Researcher: What surface does this antibody Fv cover on the carrier domain of nonribosomal peptide synthetase 2 from Cochliobolus heterostrophus?

The target is: SKTESEVRNILAHISKTPTENISPLTSIYQLGLDSISAVQIASALRSQGYTIKATDVLKHTTCNDLAEHLDQIS

The starting Fv is: VH: DVQLQESGPSLVKPSQTLSLTCSVTGDSISKGIWSWIRKFPGNRLEYMGFVDGEGDTDYNPSLKSRISITRDTSKNQYYLDLNSVTTEDTATYYCANLRKGYWGQGTLVTVSA VL: DIVLTQSPATLSVTPGNSVSLSCRASQSVVQFLHWYQQKSHESPRLLIKYASRLQSGIPSRFSGSGSGTDFTLSINSVETEDFGMYFCQQSIMLPLTFGGGTKLEIK

Modelled complex:
């Protein structure tokens, strides 16, 4: 989906991981990211226009789960 | 159709506070991110900041000590306050939802003694 | 802050000819680069999102390409209504930033 592609590109950028190595079920922890990274992820998503906080990112740690959540709140 | 409309004074004196209102129709400001952007003489655009659907804000660091963005969801309006203006703050001010591509028509604010 | 540098500053073209406008970012914005048109006395109008996604209602003569740091807006067969300012904008990080613009004018 468009939202999943946005999330994947943001996760790839922050984790320095190629986008082809990120699946819908890849979690932020499998990318070596942590709770501090959730702030960076939330900030990048806010810059895309989503109302989201780091705590939401920590509740939805896979690419597809986060994308589904973002679709719900949009 | 979604419309954003800026309103407020067109002339403000130096050292005063510039206050603008964005009135939104056709969509609710309780979701998404609602921004203020300004365009200086010479066509330079500057992101000023936003307020989100929960009332939290982000401000351009260049303005952070002078800017406040607030909202009133019952009126479906959000607001810009810019303190201690100088002539360098003369610009056309736009409200916008950048993700959806909505822009107001813009209002020119001149800061002059 | 991410600086977006647009070139050329002014581009003069005869209607019917094609042009390309450049936007270069000071660091990678991945594909989070958007293009706007602004005509005299009007608000900015979103043309392209995510480097290459043409927005609804925008003529197909507009297209975008690039990723990372180098981006191009192309207009095939420029029409008289296309004259005005063009801005790029990045959304990978806050504060959001815009390029300095390219003025497209009649030759």
């Amino acid at each position: 989906s468009k939202t999943e592609s946005e999330v994947r590109n943001i996760l790839a950028h922050i984790s320095k991981t190629p986008t082809e190595n990120i699946s819908p079920l890849t979690s932020i922890y499998q990318l070596g990211l942590d709770s501090i990274s959730a702030v960076q992820i939330a900030s990048a998503l806010r810059s895309q226009g989503y109302t989201i906080k780091a705590t939401d990112v920590l509740k939805h740690t896979t690419c597809n789960d986060l994308a589904e959540h973002l679709d719900q709140i949009s | 159709d979604v419309q954003l409309q800026e309103s407020g004074p067109s002339l403000v004196k130096p050292s005063q506070t510039l206050s603008l209102t964005c009135s939104v129709t056709g969509d609710s400001i309780s979701k998404g991110i609602w921004s203020w952007i300004r365009k200086f003489p010479g066509n330079r655009l500057e992101y000023m900041g936003f307020v989100d659907g929960e009332g939290d804000t982000d401000y351009n660091p260049s303005l952070k000590s002078r800017i406040s963005i607030t909202r009133d969801t019952s009126k479906n309006q959000y607001y810009l306050d810019l303190n201690s203006v100088t002539t360098e703050d003369t610009a056309t001010y736009y409200c916008a939802n950048l993700r959806k591509g909505y822009w107001g028509q813009g209002t020119l604010v001149t800061v002059s003694a | 802050d991410i600086v977006l540098t647009q070139s050329p500053a002014t581009l003069s073209v005869t209607p019917g000819n094609s042009v390309s406008l450049s936007c270069r970012a000071s660091q990678s914005v991945v594909q989070f680069l958007h293009w706007y048109q602004q005509k005299s006395h009007e608000s900015p109008r979103l043309l392209i999102k995510y480097a290459s996604r043409l927005q609804s209602g925008i003529p197909s003569r507009f297209s975008g390409s690039g990723s990372g740091t180098d981006f191009t807006l192309s207009i095939n067969s420029v029409e008289t209504e296309d004259f005005g300012m063009y801005f790029c904008q990045q959304s990978i990080m806050l504060p959001l930033t815009f390029g300095g613009g390219t003025k497209l004018e009649i030759k």

Modeller: VL mainly covers helical target residues, including E6, N9, H13, S47 and Q48. VH covers R46 and the following loop through K53, and also reaches E6. Numbering is sequential along each chain. All structures and outcomes here are predictions, with no affinity measurements behind them.

Researcher: With that Fv as the baseline, what about V to T at VL position 30?

Modeller: This CDR-L1 valine rests against target N9 and H13. The swap is predicted to be deleterious. Threonine keeps only H13, so a hydroxyl may suit this spot less than a methyl.

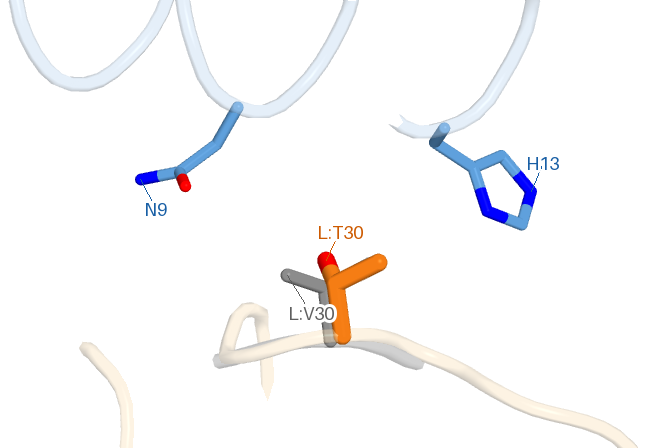
V to T at VL position 30 by target N9 and H13, with the old side chain gray, the new orange and target residues blue. In every panel, a dashed line is a polar contact in that particular model; some don't hold up in repeat predictions, and the text doesn't count them.

Researcher: And S to T at VL position 91?

Modeller: This CDR-L3 serine hydrogen-bonds to target S47 and Q48 through its backbone, and to Q48 through its hydroxyl. The swap is predicted to be neutral, so serine stays. Threonine keeps those bonds, probably because it also has a hydroxyl.

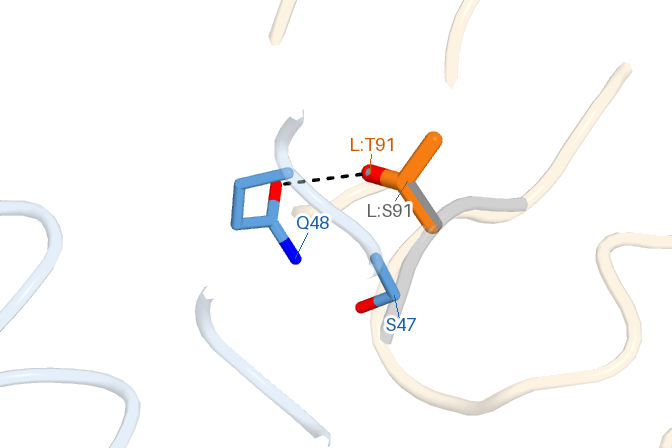
S to T at VL position 91, with target S47 and Q48.

Researcher: What does R to Q at VH position 99 do?

Modeller: This CDR-H3 arginine forms a salt bridge with target E6, hydrogen-bonds to Y50 and the Q48 backbone, and lies along Q48 to Y50. The design is far inferior by the score. The pose changes, with glutamine touching target I36 and hydrogen-bonding to Q40. Arginine's charge and reach probably anchor the original pose.

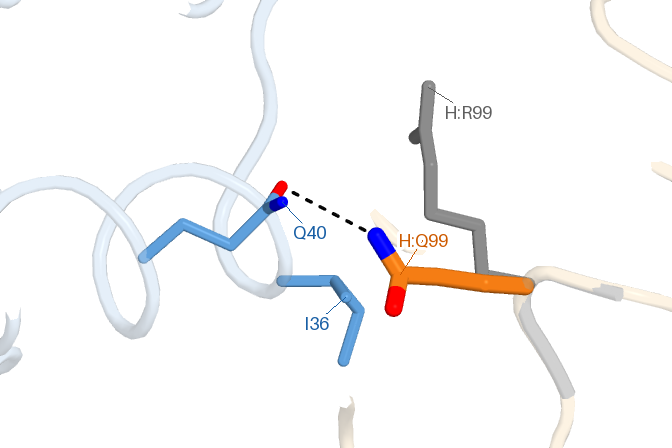
R to Q at VH position 99, with target I36 and Q40 and the old binder overlaid on the new pose.

Researcher: And K to R at VH position 31?

Modeller: This CDR-H1 lysine only grazes target I73 and S74. The prediction is neutral, and lysine stays. Arginine is just as peripheral, which may explain the tie.

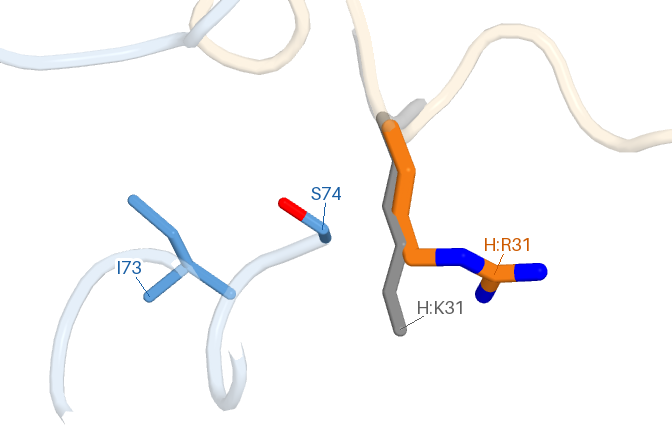
K to R at VH position 31, with target I73 and S74.

Researcher: How about L to V at VL position 94?

Modeller: This CDR-L3 leucine sits against target S47. The swap is predicted to be deleterious. Valine hardly reaches S47, VL S91 loses its bond there, and VH I33 and T57 lose contact with target R46. Valine is probably too short.

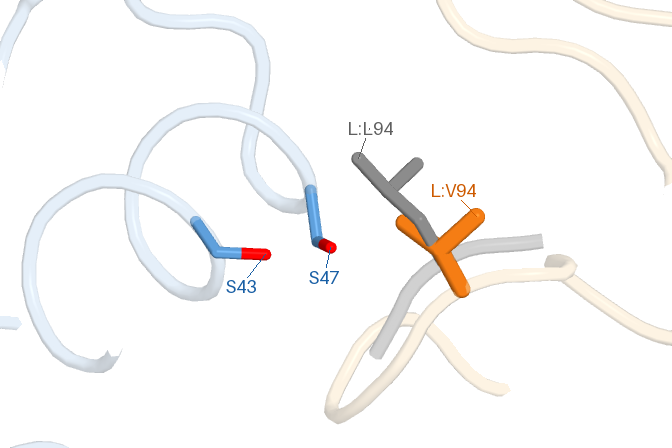
L to V at VL position 94, with target S43 and S47.

Researcher: And L to I at that position?

Modeller: Again replacing the leucine against target S47, this design is inferior by the score. Isoleucine keeps that contact, but the backbone bonds from VH G53 to target T51 and VH T57 to target R46 disappear. Both isoleucine and valine branch near the backbone, so shape may matter beyond length.

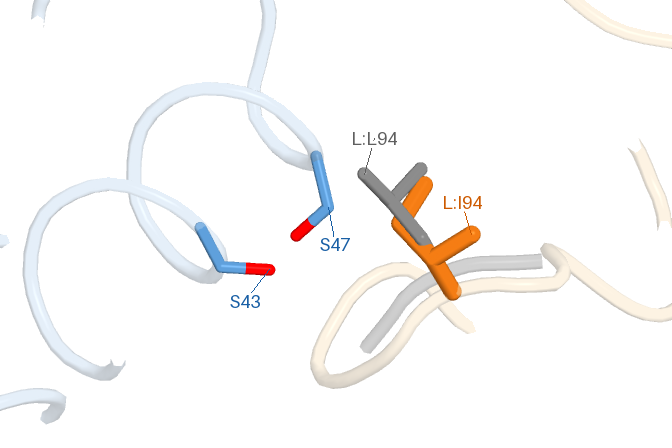
L to I at VL position 94, with target S43 and S47.

Researcher: What about R to W at VH position 99?

Modeller: Arginine links target E6 with Q48 to Y50. The swap is predicted to be strongly deleterious. No reliable pose emerges; presumably a rigid, uncharged ring cannot replace the salt bridge.

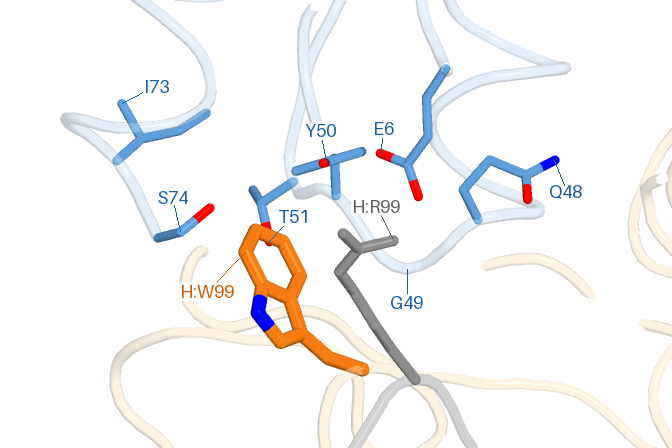
R to W at VH position 99, overlaid on the earlier pose near target E6 and Q48 to T51.

Researcher: And Q to P at VL position 31?

Modeller: This CDR-L1 glutamine just brushes target N9. The swap is predicted to be beneficial and enters the baseline. Proline packs against N9, and VL F32 gains target H13. VL V30 trades its packing for a backbone hydrogen bond to H13. Proline's restricted backbone may set the loop in a better-fitting shape.

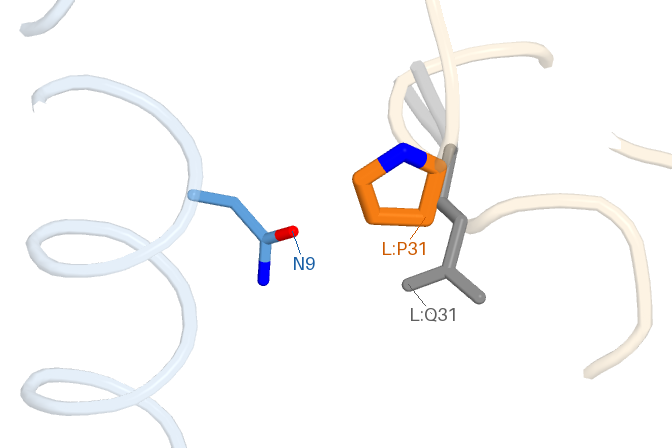
Q to P at VL position 31, with target N9.

Researcher: What happens with D to N at VH position 52?

Modeller: This CDR-H2 aspartate forms a salt bridge with target R46 and touches T51. The design is far inferior by the score. Asparagine keeps T51 but loses the bridge, while VH G53 and E54 lose their T51 contacts. Since the side chains are similar in size, charge is the likely cause.

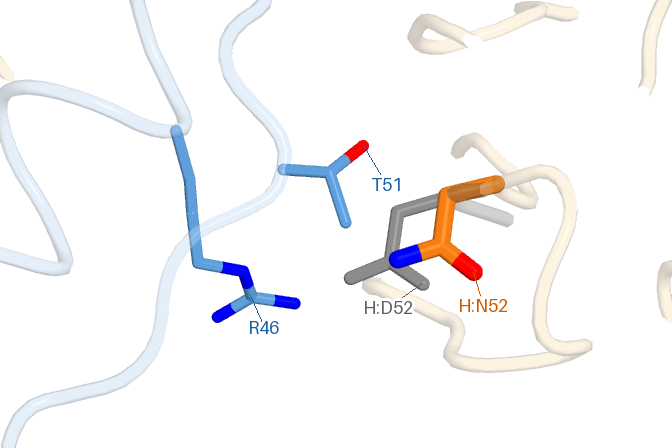
D to N at VH position 52, with target R46 and T51.

Researcher: And I to L at VL position 92?

Modeller: This CDR-L3 isoleucine leans on target H13. The design is superior by the score and becomes the baseline. Leucine keeps H13 and adds a backbone hydrogen bond to target S47, although VH E54 loses its salt bridge with target K53. Moving the branch outward may let the loop settle more comfortably.

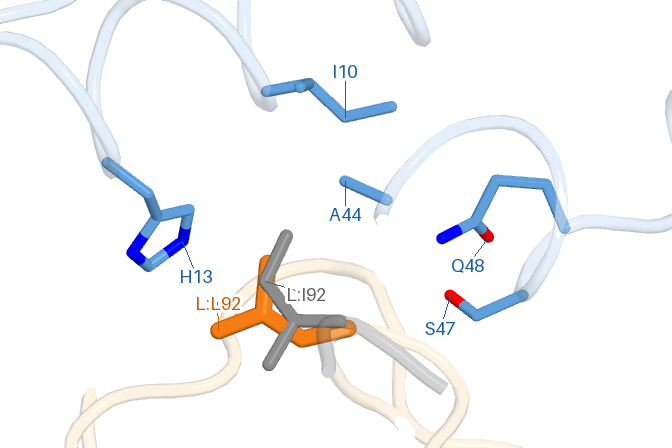
I to L at VL position 92, near target H13, S47 and Q48.

Researcher: How about G to D at VH position 32?

Modeller: In the starting complex, this CDR-H1 glycine's backbone hydrogen-bonds to target T51. The swap is predicted to be strongly deleterious. The variant has no dependable pose to explain why, but a side chain may crowd or strain the loop.

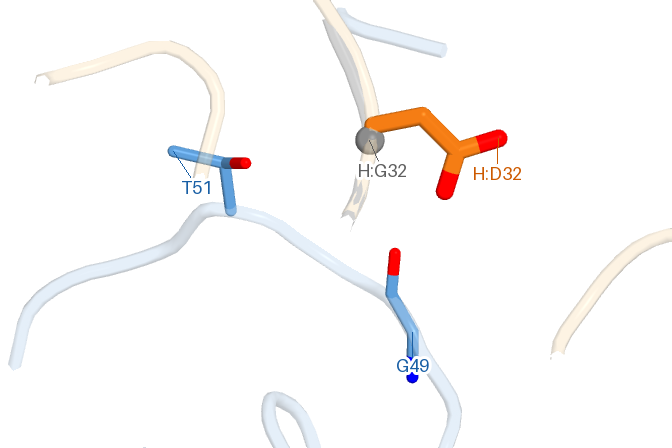
G to D at VH position 32, overlaid on the earlier pose with target G49 and T51.

Researcher: And R to S at VH position 99?

Modeller: The baseline arginine pairs with target E6 and bonds to Q48 and Y50. By the score, serine is far inferior. The Fv cannot be placed with confidence, and serine is probably too short to span those residues.

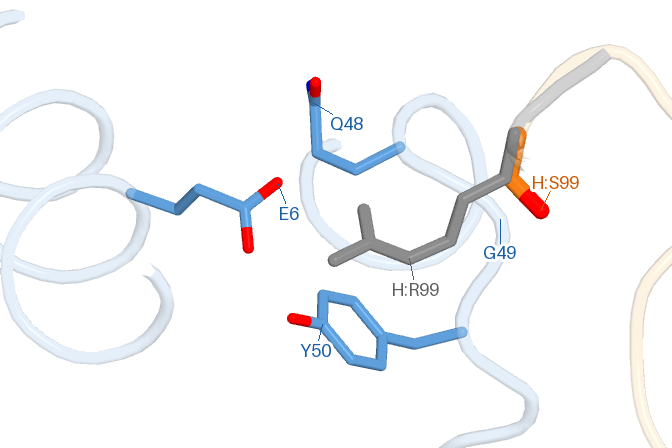
R to S at VH position 99, overlaid on the earlier pose with target E6 and Q48 to Y50.

Researcher: What about R to D there?

Modeller: Replacing that same partner of target E6 with aspartate is predicted to be strongly deleterious. The pose is again uncertain. Aspartate could repel E6, but uncharged replacements also fare badly, suggesting that losing arginine is the main problem.

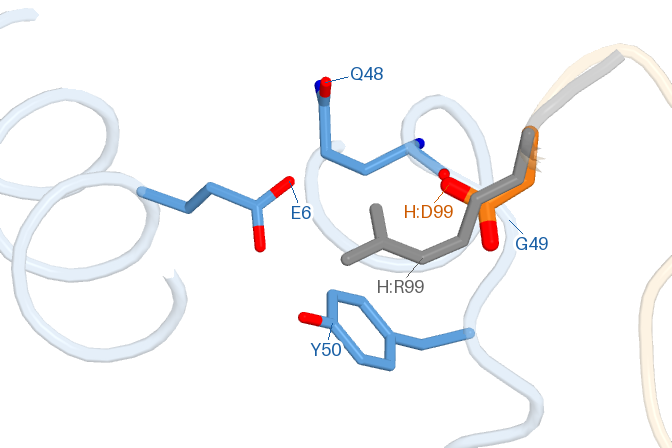
R to D at VH position 99, overlaid on the earlier pose with target E6 and Q48 to Y50.

Researcher: And I to A at VH position 33?

Modeller: This CDR-H1 isoleucine contacts target G49 and Y50. The swap is predicted to be beneficial and joins the baseline. Alanine keeps only G49, VH K31 now rests on target S74, and VL L92 loses its bond to target S47. Less bulk may ease the fit, though the contacts do not clearly explain the gain.

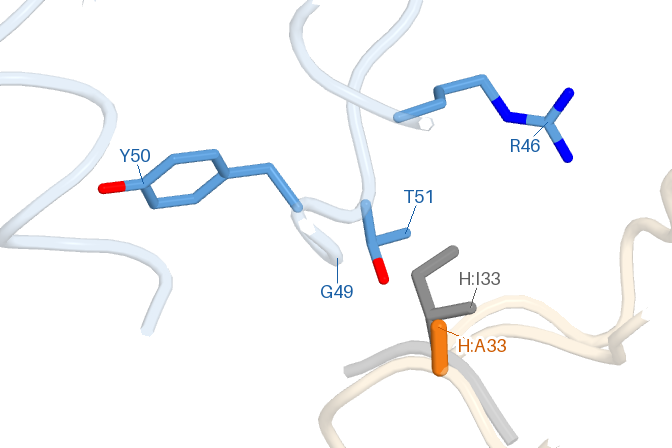
I to A at VH position 33, with target R46 and G49 to T51.

Researcher: What does L to M at VL position 92 do?

Modeller: Leucine lies against target H13. The swap is predicted to be neutral, so leucine stays. Methionine also touches H13, although VL F32 no longer does. Like leucine, it has no branch near the backbone, which may make it an adequate substitute.

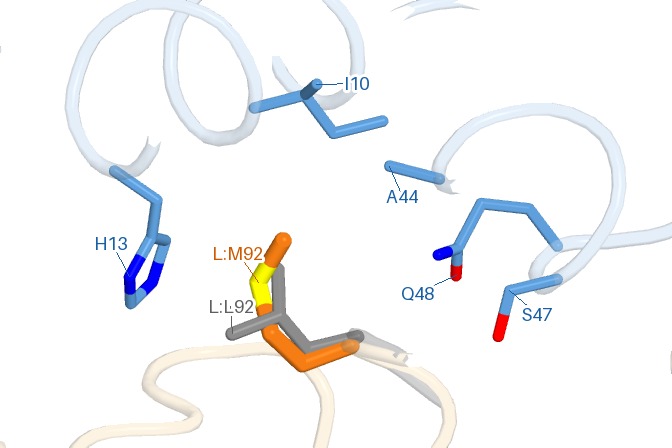
L to M at VL position 92, near target H13, S47 and Q48.

Researcher: And V to Q at VL position 29?

Modeller: This CDR-L1 valine makes only glancing contact with target H13. The design is inferior by the score. Glutamine finds no consistent target partner. VH R99 gains packing against target Q48, but VL V30 loses its H13 bond and VL F32 loses target E6 and H13. Valine probably supports the loop's shape.

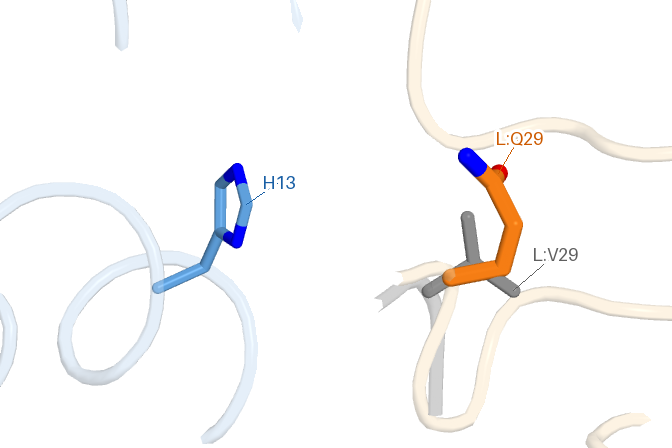
V to Q at VL position 29, with target H13.

Researcher: Which design is best overall?

Modeller: The one combining Q to P at VL position 31, I to L at VL position 92 and I to A at VH position 33. It is far superior to the start by the score, with a confidently predicted interface.

Its sequence is: VH: DVQLQESGPSLVKPSQTLSLTCSVTGDSISKGAWSWIRKFPGNRLEYMGFVDGEGDTDYNPSLKSRISITRDTSKNQYYLDLNSVTTEDTATYYCANLRKGYWGQGTLVTVSA VL: DIVLTQSPATLSVTPGNSVSLSCRASQSVVPFLHWYQQKSHESPRLLIKYASRLQSGIPSRFSGSGSGTDFTLSINSVETEDFGMYFCQQSLMLPLTFGGGTKLEIK

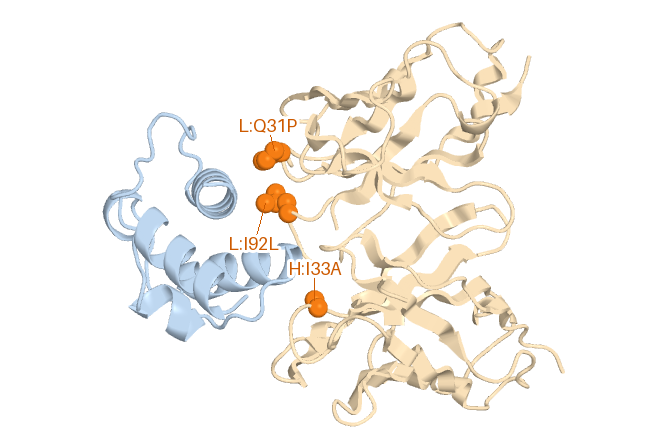
The final complex, with the target pale blue, the binder pale orange and changed side chains as orange spheres.

Researcher: So what does this target want from a binder?

Modeller: The predictions favor complementary charges: arginine at VH 99 for target E6, and aspartate at VH 52 for target R46. Around target N9 and H13, they favor valines at VL 29 and 30, proline at VL 31, and leucine or methionine at VL 92. Near target S47 and Q48, they favor serine or threonine at VL 91 and leucine at VL 94. Facing the target's G49 to T51 loop, they favor small residues, glycine at VH 32 and alanine at VH 33.

Aromatic VL F32, VL Y50 and VH F50 also line the modelled interface, and VH D56 pairs with target K53, though no swap tests them. The predictions argue against removing the charge at VH 99 or 52, putting aspartate at VH 32, making VL 29 or 30 polar, or branching near the backbone at VL 94.